Mutating an antibody Fv against a Microvirus nonstructural protein

Target, nonstructural protein from Microvirus sp. (the sequence may be one domain of it): MKKLYAIIDTASTLIIGGVHVFAHDAAAIRFFGDLVGDPQTMMGRHPNDHNLLALASLDEETGELLTDGCPSVVVTGAALKASQQQAQEQAERSNG
Starting binder, an antibody Fv with each chain, heavy and light, numbered sequentially from its first residue: VH: DVHLQESGPGLVKPSQSLSLTCYVTGYSITSNALWTWIRQFPGNKLEWMGYISYKGIIRYNPSLKNRISITRDTSKNQFFLKLNSVTAEDTASYYCAAYIQNTSEPEVYWGQGTTLTVSS VL: QIVLTQSPAIMSASPGEKVTLTCSASSTDVELVVYWYQQKPGSSPKLWIYSTSILASGVPARFSGSGSGTSYSLTISSLEAEDGASYFCHQKENFRWTFGGGTKLEIK

In silico complex, binder last:
């Protein structure tokens, strides 16, 4: 079973870039988190305007796409950036 | 606010079926959520039983698939659990829950739970 | 199925201590997104941490979540009396949801 993901621009309501295939949500979150943490990307500069969506699951034996009716939000850029900032602040506090 | 309340018989004899109703208020069961059944055994272990989605797509725990049925009545804003051929090992507290996953933060609302005992 | 193991089943600690609760996954080849629930006696579980590390609304900042691979944890940096509860880890991969057996955290 694989899963299909996309990054949505919440201002335009359009998927940006391509559809991404990962085995599970954790891999997709790591991928999106690297973008959110990188100031050279649109996601890094505008995390509040980007969300990670899970679109469907792909049954690799049958080729069937499986959904519960519509895409779900896996994580928002805002929440993930806030979590990254909190972890950085705690690390700095521990070193200070 | 989403409110969920379980209702059922409290006591069921072995080999019979249990039937539970989840009464939902403050949110339509046709709105984006997974309408879920979870049980908690004596000793606190939690087991996901299954859900019916707001679009009517049903998913069951494979360990229960031969005994379980989840249905809904959208006109009454209710969803249901039926578990066939029960044994004493089905004695548990049964919860209905709404998993809302189209929001910026996941929201999970649980009912109060209802205890069901399987006894001769 | 993915089995989540929480050990020990019961843990005791005093206010002010740092506490770490662990959750181990049965597969070494699967990276999970882990959710944590807090449950107090007589109440239903409440979502506490989602997406492994993100605190649910209203959760005090002394809580944190982390992990990758097969090992995940919930940490309380400075325990408070109100933190006494059972904590369950949970995962939702491949339409088969499982819960850890829980750790009951008792306040001394």
């Amino acid at each position: 079973m694989k899963k299909l993901y996309a990054i949505i621009d919440t201002a335009s309501t359009l998927i940006i870039g391509g559809v991404h295939v990962f085995a599970h949500d954790a891999a997709a979150i790591r991928f999106f988190g690297d973008l959110v943490g990188d100031p050279q990307t649109m996601m890094g500069r505008h995390p509040n305007d980007h969300n990670l969506l899970a679109l469907a699951s792909l049954d690799e034996e049958t080729g069937e796409l499986l959904t519960d009716g519509c895409p779900s939000v896996v994580v928002t850029g805002a929440a993930l950036k806030a979590s990254q900032q909190q972890a950085q602040e705690q690390a700095e506090r521990s070193n200070g | 606010d989403v409110h969920l309340q379980e209702s059922g018989p409290g006591l069921v004899k072995p080999s019979q079926s249990l039937s539970l109703t989840c009464y939902v208020t403050g949110y339509s069961i046709t709105s984006n959520a997974l309408w879920t059944w979870i049980r908690q055994f004596p000793g606190n272990k939690l087991e996901w039983m299954g859900y019916i989605s707001y679009k009517g797509i049903i998913r069951y725990n494979p360990s229960l698939k031969n005994r379980i049925s989840i249905t809904r009545d959208t006109s009454k804003n209710q969803f249901f659990l039926k578990l066939n051929s029960v044994t004493a090992e089905d004695t548990a507290s049964y919860y209905c829950a709404a998993y809302i996953q189209n929001t910026s933060e996941p929201e999970v609302y649980w009912g109060q739970g209802t205890t069901l005992t399987v006894s001769s | 199925q993915i089995v989540l193991t929480q050990s020990p089943a019961i843990m005791s600690a005093s206010p002010g201590e740092k506490v770490t609760l662990t959750c181990s996954a049965s597969s070494t080849d699967v990276e999970l997104v882990v959710y944590w629930y807090q449950q107090k006696p007589g109440s239903s579980p409440k979502l506490w941490i989602y997406s492994t590390s993100i605190l649910a609304s209203g959760v005090p900042a002394r809580f944190s979540g982390s992990g990758s691979g097969t090992s995940y944890s919930l940490t309380i940096s400075s325990l408070e009396a109100e933190d006494g509860a059972s904590y369950f880890c949970h995962q939702k991969e491949n339409f088969r949801w499982t819960f850890g057996g829980g750790t009951k955290l008792e306040i001394k």
Computation, not measurement, supplies every structure here and every call on whether a mutation strengthens, weakens or maintains binding.

1. Tell me what heavy T103->M together with light E31->Y does to predicted affinity for the target. The starting binder is the first incumbent. Its heavy T103, in CDR-H3, only grazes target V73. Its light E31, in CDR-L1, lies against target H24 and A26, hydrogen-bonds to H24 through its own backbone, and forms a salt bridge with target R30.
Result: Leaves it about unchanged, by prediction, so the incumbent stays. Heavy M103 reaches target I8 and L53 and makes a backbone hydrogen bond to N51. Light Y31 keeps H24 and A26 and adds A27, but the salt bridge is gone, as is the backbone pairing of heavy Q101 with V73. New nonpolar contact may be offsetting the lost polar ones.

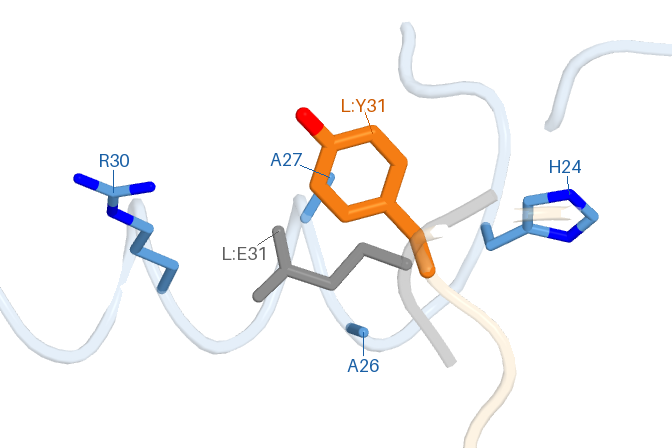
Close-up of light E31->Y with target H24, A26, A27 and R30; the old side chain is gray, the new one orange and the target's residues blue. The close-ups each come from a single predicted structure, whose polar contacts are dashed; the text counts only contacts that most of the models share.

2. Does the variant with heavy L34->Y, heavy Y54->E, light S53->D and light L55->N sacrifice predicted binding strength? Heavy L34 (CDR-H1) sits against target D68. Heavy Y54 (CDR-H2) covers target C70 and hydrogen-bonds to its backbone. Light S53 (CDR-L2) hydrogen-bonds to target S83, while its neighbor L55 has no lasting contact with the target.
Result: Yes, strength is predicted to be sacrificed, and the incumbent stays. The model does not place this variant reliably, so its new contacts cannot be read, and nothing here separates the four mutations.

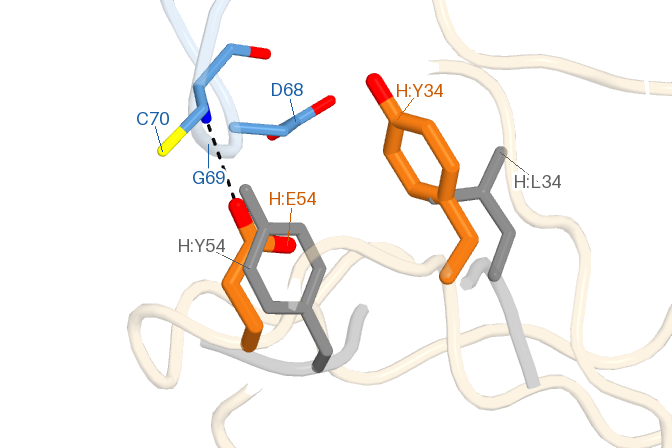
Close-up of heavy Y54->E and heavy L34->Y with target D68, G69 and C70.

3. With heavy Y54->N and heavy S104->E in place, would the binder be expected to hold the target more firmly? Y54 is again the CDR-H2 tyrosine over target C70, hydrogen-bonded to that residue's backbone. S104, in CDR-H3, only skims target T76.
Result: Yes, more firmly, by prediction, and this variant becomes the incumbent. N54 now makes only light contact with D68 and C70, while E104 settles against T76. The longer E104 side chain may more than repay what the tyrosine gave, though the two mutations are not tested apart.

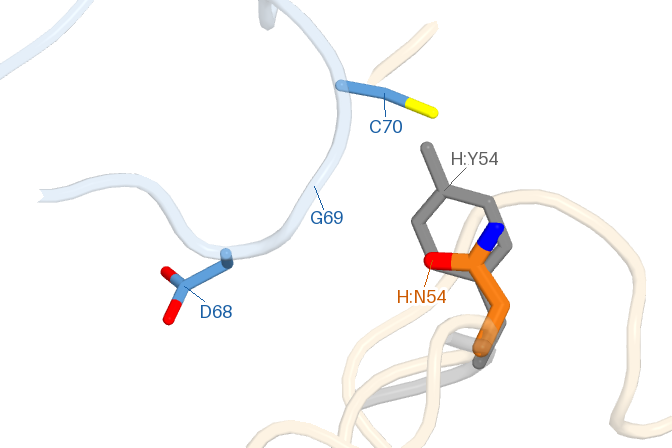
Close-up of heavy Y54->N with target D68, G69 and C70.

4. Is complex formation with the target predicted to be favoured or disfavoured by heavy Q101->L, heavy T103->S, light L32->F and light S53->F? Heavy Q101 (CDR-H3) lies against target S72 and pairs backbone to backbone with V73, which heavy T103 also grazes. Light L32 (CDR-L1) brushes target A26, and light S53 (CDR-L2) brushes S83.
Result: Favoured, by prediction, and the variant is carried forward as the incumbent. Heavy L101 keeps the backbone pairing and now meets C70; S103 still only grazes V73. Light F32 rests on H24, and light F53 covers I29, L80 and S83. The likely reason is that the large aromatic rings bury more of the target's surface, although the four mutations share the credit.

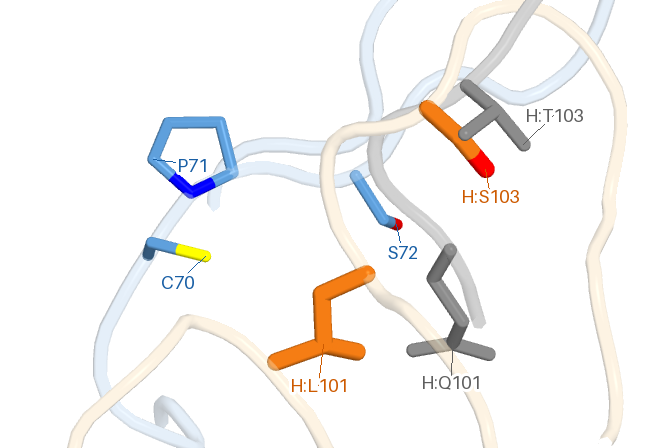
Close-up of heavy Q101->L and heavy T103->S with target C70, P71 and S72.

5. Is the variant with heavy E107->L and light E31->D going to bind the target worse, by prediction? Heavy E107, in CDR-H3, has no lasting contact with the target. Light E31 pairs with target A26 backbone to backbone and holds its salt bridge with R30.
Result: No, better, by prediction, and this becomes the incumbent. Light D31 keeps the salt bridge but not the backbone pairing, and heavy L107 still has no lasting contact. Heavy E104 also loses a hydrogen bond to target N51 that it had gained in the previous variant. The contacts do not explain the improvement.

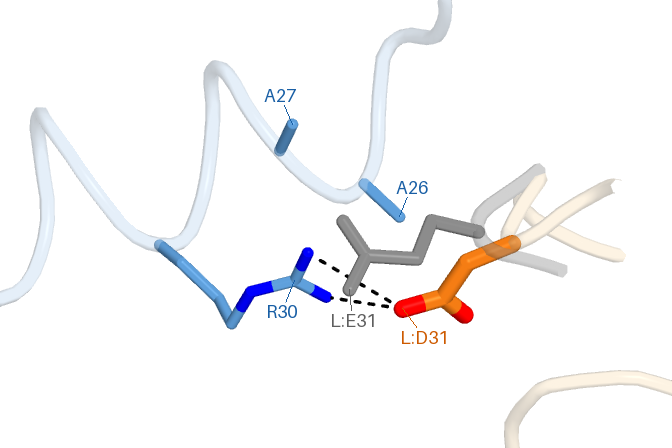
Close-up of light E31->D with target A26, A27 and R30.

6. If you have time, could you check for me whether heavy R59->M with light I54->Y is predicted to give the target a stronger partner than the incumbent? Heavy R59 (CDR-H2) forms a salt bridge with target D68 and hydrogen-bonds to the backbone of T67. Light I54 (CDR-L2) sits against target V75.
Result: No, a far weaker one, by prediction, and the incumbent stays. Heavy M59 has no lasting contact. Light Y54 spreads over V75, A79, L80 and S83, but light F53 loses I29 and L80, and heavy E104 loses T76. Uncharged methionine cannot replace arginine's pairing with D68, which probably accounts for part of the fall.

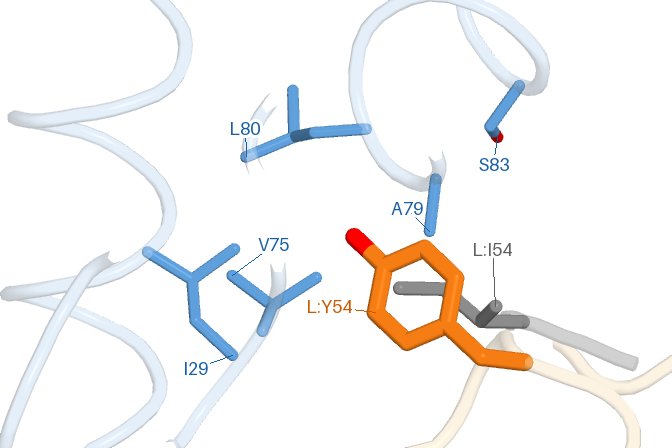
Close-up of light I54->Y with target I29, V75, A79, L80 and S83.

7. Tell me what heavy Y51->I plus heavy N102->R does to predicted affinity for the target. Y51, in CDR-H2, both lies against target D68 and hydrogen-bonds to it. N102, in CDR-H3, only grazes target V73.
Result: Lowers it, by a large predicted margin, so the incumbent stays. I51 has no lasting contact, R102 merely brushes P71, and heavy L101 comes away from C70. An isoleucine side chain cannot hydrogen-bond to D68, a plausible cause, though R102 may contribute.

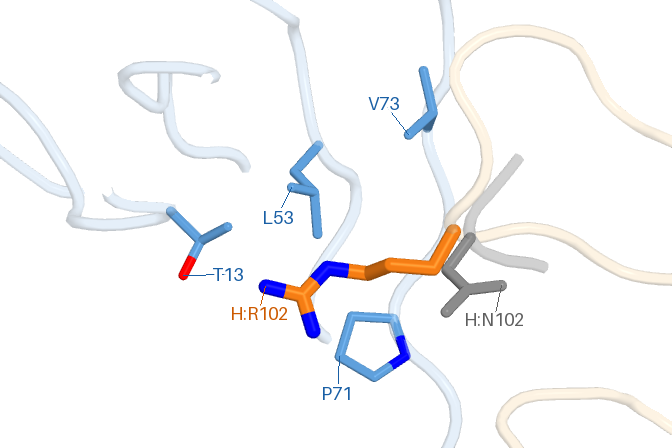
Close-up of heavy N102->R with target T13, L53, P71 and V73.

8. Does the variant with heavy I57->L and light D31->Q sacrifice predicted binding strength? Heavy I57 (CDR-H2) rests against target D68. Light D31 forms the salt bridge with target R30.
Result: Yes, strength is predicted to be sacrificed, and the incumbent stays. Heavy L57 still rests against D68, while light Q31 only skims H24 and A26. Neutral glutamine cannot pair with R30's charge, which may contribute, although the first variant lost the same salt bridge, alongside other changes, without a net penalty.

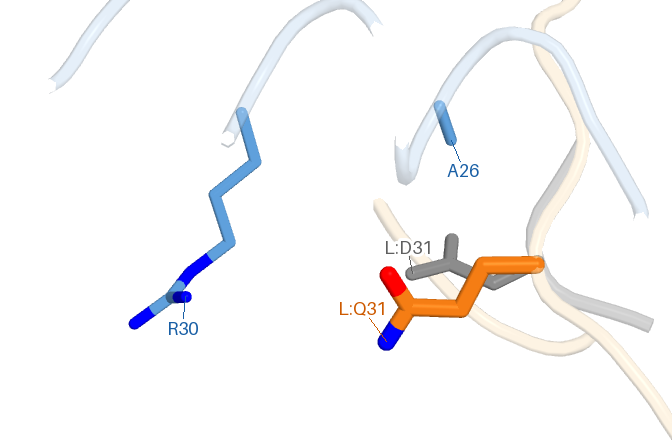
Close-up of light D31->Q with target A26 and R30.

9. With heavy S53->D, heavy R59->E, light F32->L and light V33->I in place, would the binder be expected to hold the target more firmly? Heavy S53 (CDR-H2) lies against target D68 and hydrogen-bonds to its backbone. Heavy R59 has its salt bridge with D68 and its hydrogen bond to the backbone of T67. Light F32 covers H24, and light V33 (CDR-L1) sits against D25 and A26.
Result: No, far less firmly, by prediction, and the incumbent stays. Heavy D53 hydrogen-bonds to the backbone of G69 instead, and heavy L34 and Y51 no longer rest against D68. Light L32 only brushes A26, while light I33 adds I29. Heavy E59 now places a negative charge close to negative D68, a likely source of repulsion, but the four mutations cannot be separated.

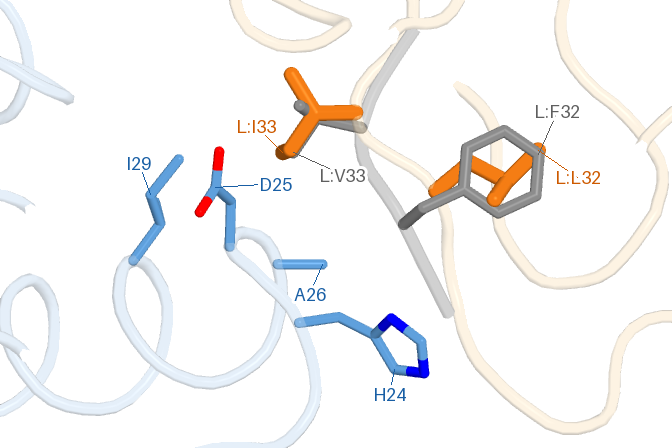
Close-up of light V33->I and light F32->L with target H24, D25, A26 and I29.

10. Is complex formation with the target predicted to be favoured or disfavoured by heavy E104->N and light F95->Y? Heavy E104 lies against target T76. Light F95, in CDR-L3, sits on target S57 and L66.
Result: Neither; formation is predicted to be about unaffected, and the incumbent stays. Heavy N104 keeps T76 and gains a hydrogen bond to N51. Light Y95 keeps both its neighbors and adds a hydrogen bond to the backbone of L66. Both replacements preserve much of the original contact, which may be why little changes; the extra hydrogen bonds bring no clear predicted gain.

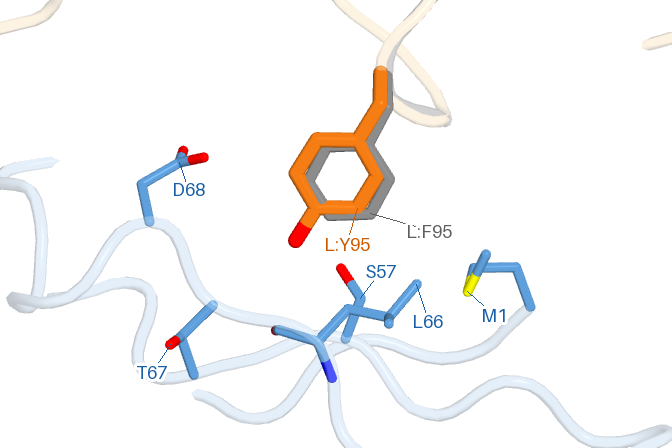
Close-up of light F95->Y with target M1, S57, L66, T67 and D68.

11. Is the variant with heavy I57->A and light D31->Y going to bind the target worse, by prediction? Heavy I57 is the CDR-H2 residue against target D68, and light D31 is the salt-bridge partner of target R30.
Result: Yes, far worse, by prediction, and the incumbent stays. Heavy A57 still meets D68, and light Y31 moves onto H24 without the salt bridge. Alanine is smaller than isoleucine and can cover less surface, which may add to the loss of the charge pair.

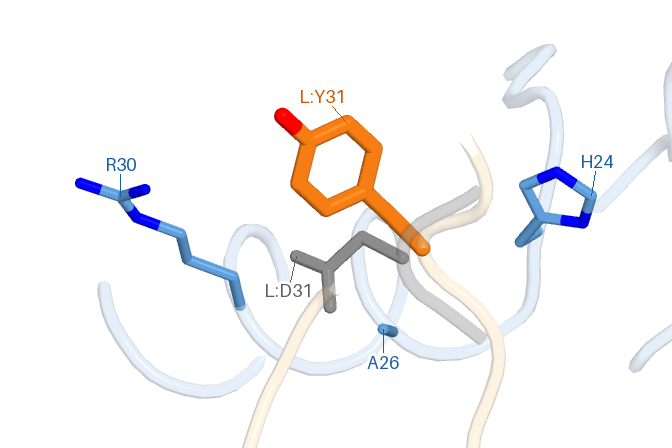
Close-up of light D31->Y with target H24, A26 and R30.

12. If you have time, could you check for me whether heavy I57->M with light F53->M is predicted to give the target a stronger partner than the incumbent? Heavy I57 rests against target D68. Light F53 covers target I29, L80 and S83.
Result: No, a weaker one, by prediction, and the incumbent stays. Heavy M57 keeps D68, but light M53 only skims the three residues that the phenylalanine covered, even as light I54 picks up L80. Losing the broad aromatic ring is a reasonable suspect.

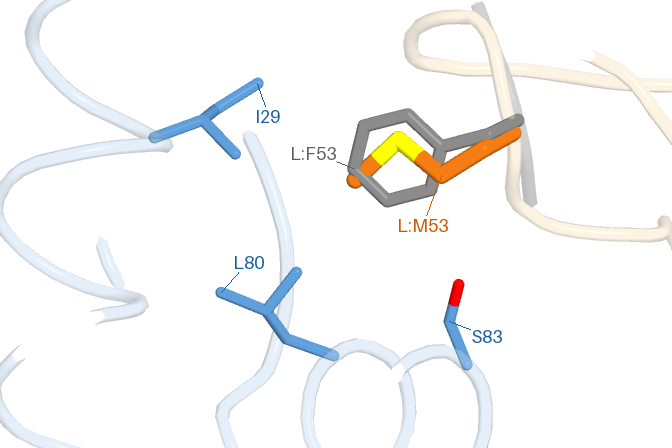
Close-up of light F53->M with target I29, L80 and S83.

13. Tell me what heavy I100->P and light N94->D do to predicted affinity for the target. Heavy I100, in CDR-H3, has no lasting contact with the target. Light N94, in CDR-L3, sits against target M1.
Result: They raise it, by prediction, and the variant becomes the incumbent. Heavy P100 still has no lasting contact, and light D94 still sits against M1. The visible gains lie elsewhere: heavy E104 now hydrogen-bonds to both the side chain and the backbone of T76, and heavy K55 reaches C70, while L101 leaves it. Those hydrogen bonds may help, but neither mutation can be credited alone.

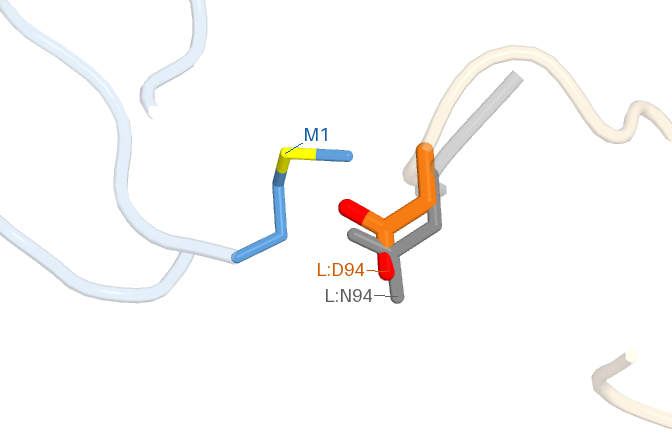
Close-up of light N94->D with target M1.

14. Does the variant with heavy E104->V and light D94->M sacrifice predicted binding strength? Heavy E104 lies against target V75 and T76, with hydrogen bonds to T76's side chain and backbone. Light D94 sits against target M1.
Result: Yes, a great deal of strength is predicted to be sacrificed, and the incumbent stays. Heavy V104 touches only T76, and light M94 remains against M1. Valine's side chain cannot hydrogen-bond, a likely part of the loss.

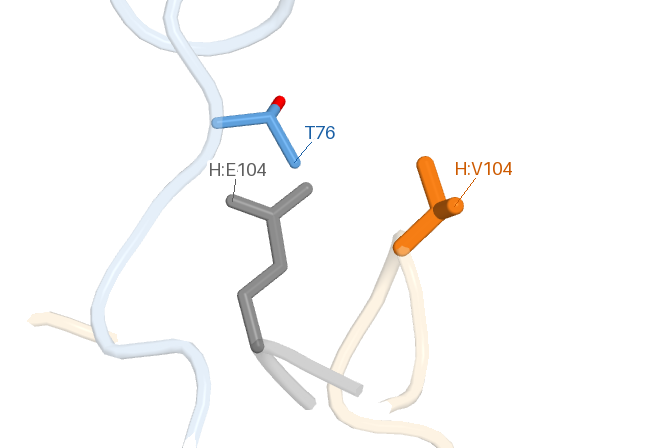
Close-up of heavy E104->V with target T76, the old binder laid onto the new pose.

15. With heavy K55->M and light F95->Y in place, would the binder be expected to hold the target more firmly? Heavy K55 (CDR-H2) lies along target G69 and C70, and light F95 sits on S57 and L66.
Result: No, less firmly, by prediction, and the incumbent stays. Heavy M55 keeps only G69. Light Y95 hydrogen-bonds to S57 and to the backbone of L66, yet heavy E104 loses both hydrogen bonds to T76. That loss may outweigh the tyrosine's gains.

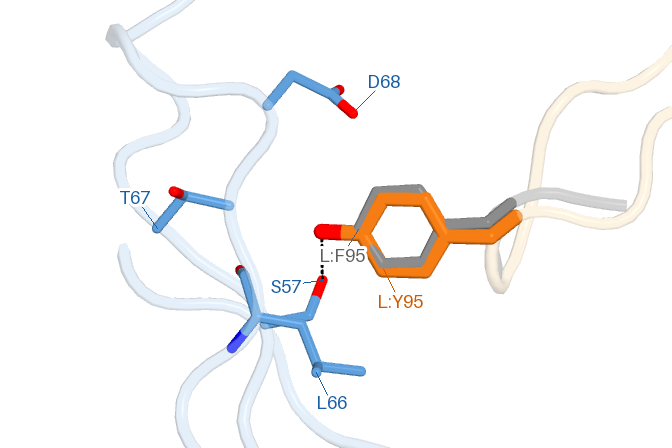
Close-up of light F95->Y with target S57, L66, T67 and D68.

16. Is complex formation with the target predicted to be favoured or disfavoured by heavy N54->R and light I54->V? Heavy N54 (CDR-H2) grazes target C70. Light I54 (CDR-L2) makes light contact with V75, A79 and L80.
Result: Strongly disfavoured, by prediction, and the incumbent stays. Heavy R54 lies more fully on C70, light V54 shifts to S83, and the backbones of light F53 and A61 hydrogen-bond to S83 and Q86. These contacts do not explain so large a fall.

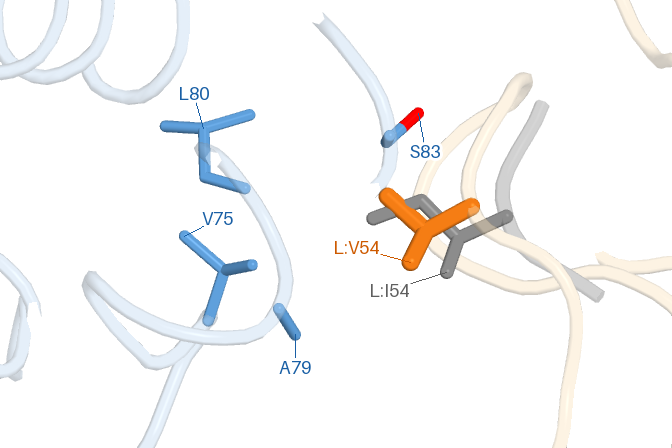
Close-up of light I54->V with target V75, A79, L80 and S83.

17. Is the variant with heavy I57->S, light V30->I, light F32->Q and light F53->L going to bind the target worse, by prediction? Heavy I57 rests against target D68. Light V30 and F32, both in CDR-L1, sit on H24, and light F53 covers L80 and S83.
Result: Yes, far worse, by prediction, and the incumbent stays. Heavy S57 only brushes T67 and D68, light Q32 only A26, and light L53 only S83; light I30 keeps H24. Smaller or more polar side chains probably leave less nonpolar contact, but the four mutations are not separated.

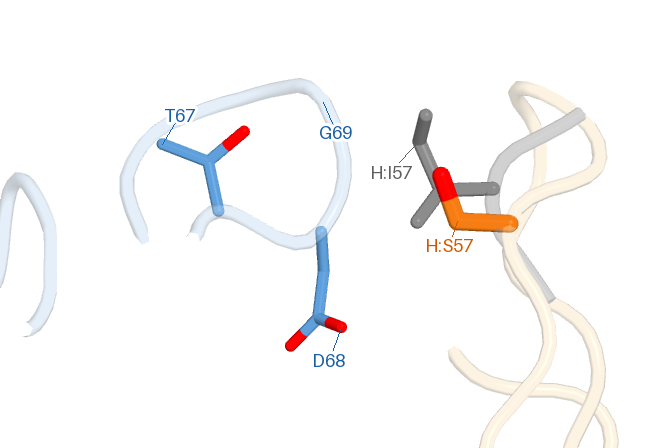
Close-up of heavy I57->S with target T67, D68 and G69.

18. If you have time, could you check for me whether heavy R59->G with light F32->M is predicted to give the target a stronger partner than the incumbent? Heavy R59 holds target D68 by a salt bridge and the backbone of T67 by a hydrogen bond. Light F32 covers H24.
Result: No, a far weaker one, by prediction, and the incumbent stays. The variant's pose is too uncertain to read contacts from. Still, glycine has no side chain with which to pair with D68, which is a likely part of the loss.

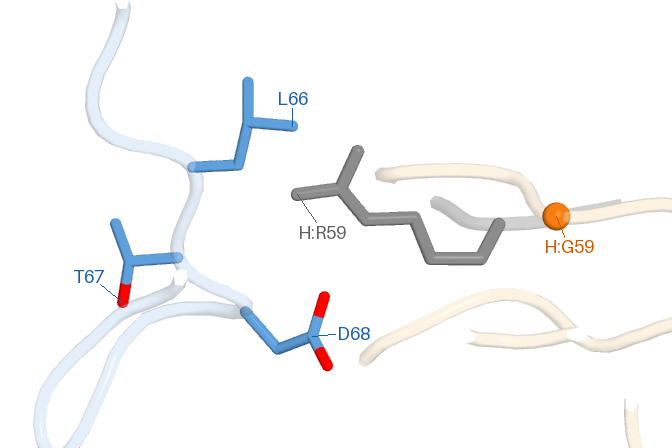
Close-up of heavy R59->G with target L66, T67 and D68.

The overall best is therefore the variant from trial 13, predicted to bind far better than the starting binder. It carries heavy Y54->N, I100->P, Q101->L, T103->S, S104->E and E107->L, and light E31->D, L32->F, S53->F and N94->D.
Final binder, heavy and light chains: VH: DVHLQESGPGLVKPSQSLSLTCYVTGYSITSNALWTWIRQFPGNKLEWMGYISNKGIIRYNPSLKNRISITRDTSKNQFFLKLNSVTAEDTASYYCAAYPLNSEEPLVYWGQGTTLTVSS VL: QIVLTQSPAIMSASPGEKVTLTCSASSTDVDFVVYWYQQKPGSSPKLWIYSTFILASGVPARFSGSGSGTSYSLTISSLEAEDGASYFCHQKEDFRWTFGGGTKLEIK

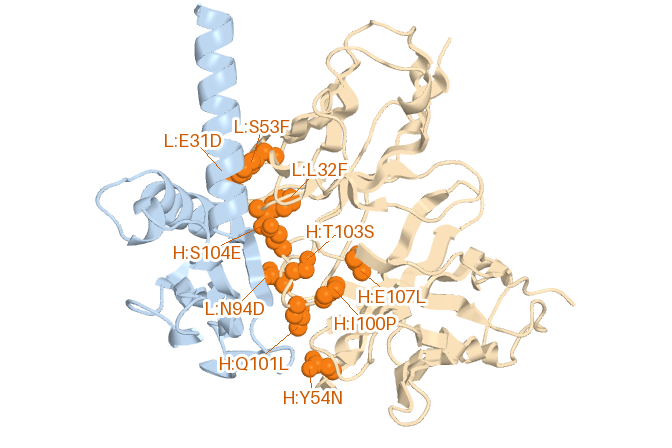
The whole final complex, target pale blue and binder pale orange, with the side chains that differ from the start as orange spheres.

What this target wants from a binder

The predictions favor a heavy chain built around target D68. Position 59 wants a positive charge: arginine pairs with D68, and methionine, glutamate and glycine all come with large predicted losses. Tyrosine at 51 and serine at 53 add hydrogen bonds there, and 57 favors isoleucine, since leucine, methionine, alanine and serine all appear in weaker variants. Lysine suits 55, beside G69 and C70. At 54, asparagine arrives with a gain, while glutamate and arginine arrive with losses. At 104, a side chain that can hydrogen-bond near T76 looks useful: glutamate fares well, asparagine about equally, valine poorly. Leucine at 101 joins a gain and keeps the backbone pairing with V73.

On the light chain, phenylalanine is favored at 32, over H24, and at 53, over L80 and S83; the smaller or more polar replacements tried there all sit in weaker variants. Isoleucine at 54 is best left alone. An acidic residue at 31 suits R30, though tyrosine once replaced glutamate there without a net penalty. Aspartate at 94 accompanies a gain beside M1, and phenylalanine at 95 serves as well as tyrosine or better.

What to avoid, above all, is negative charge at heavy 59, facing D68, and loss of the aromatic cover on the light chain. Every variant combines mutations, so these preferences are inferences from predictions, not isolated effects.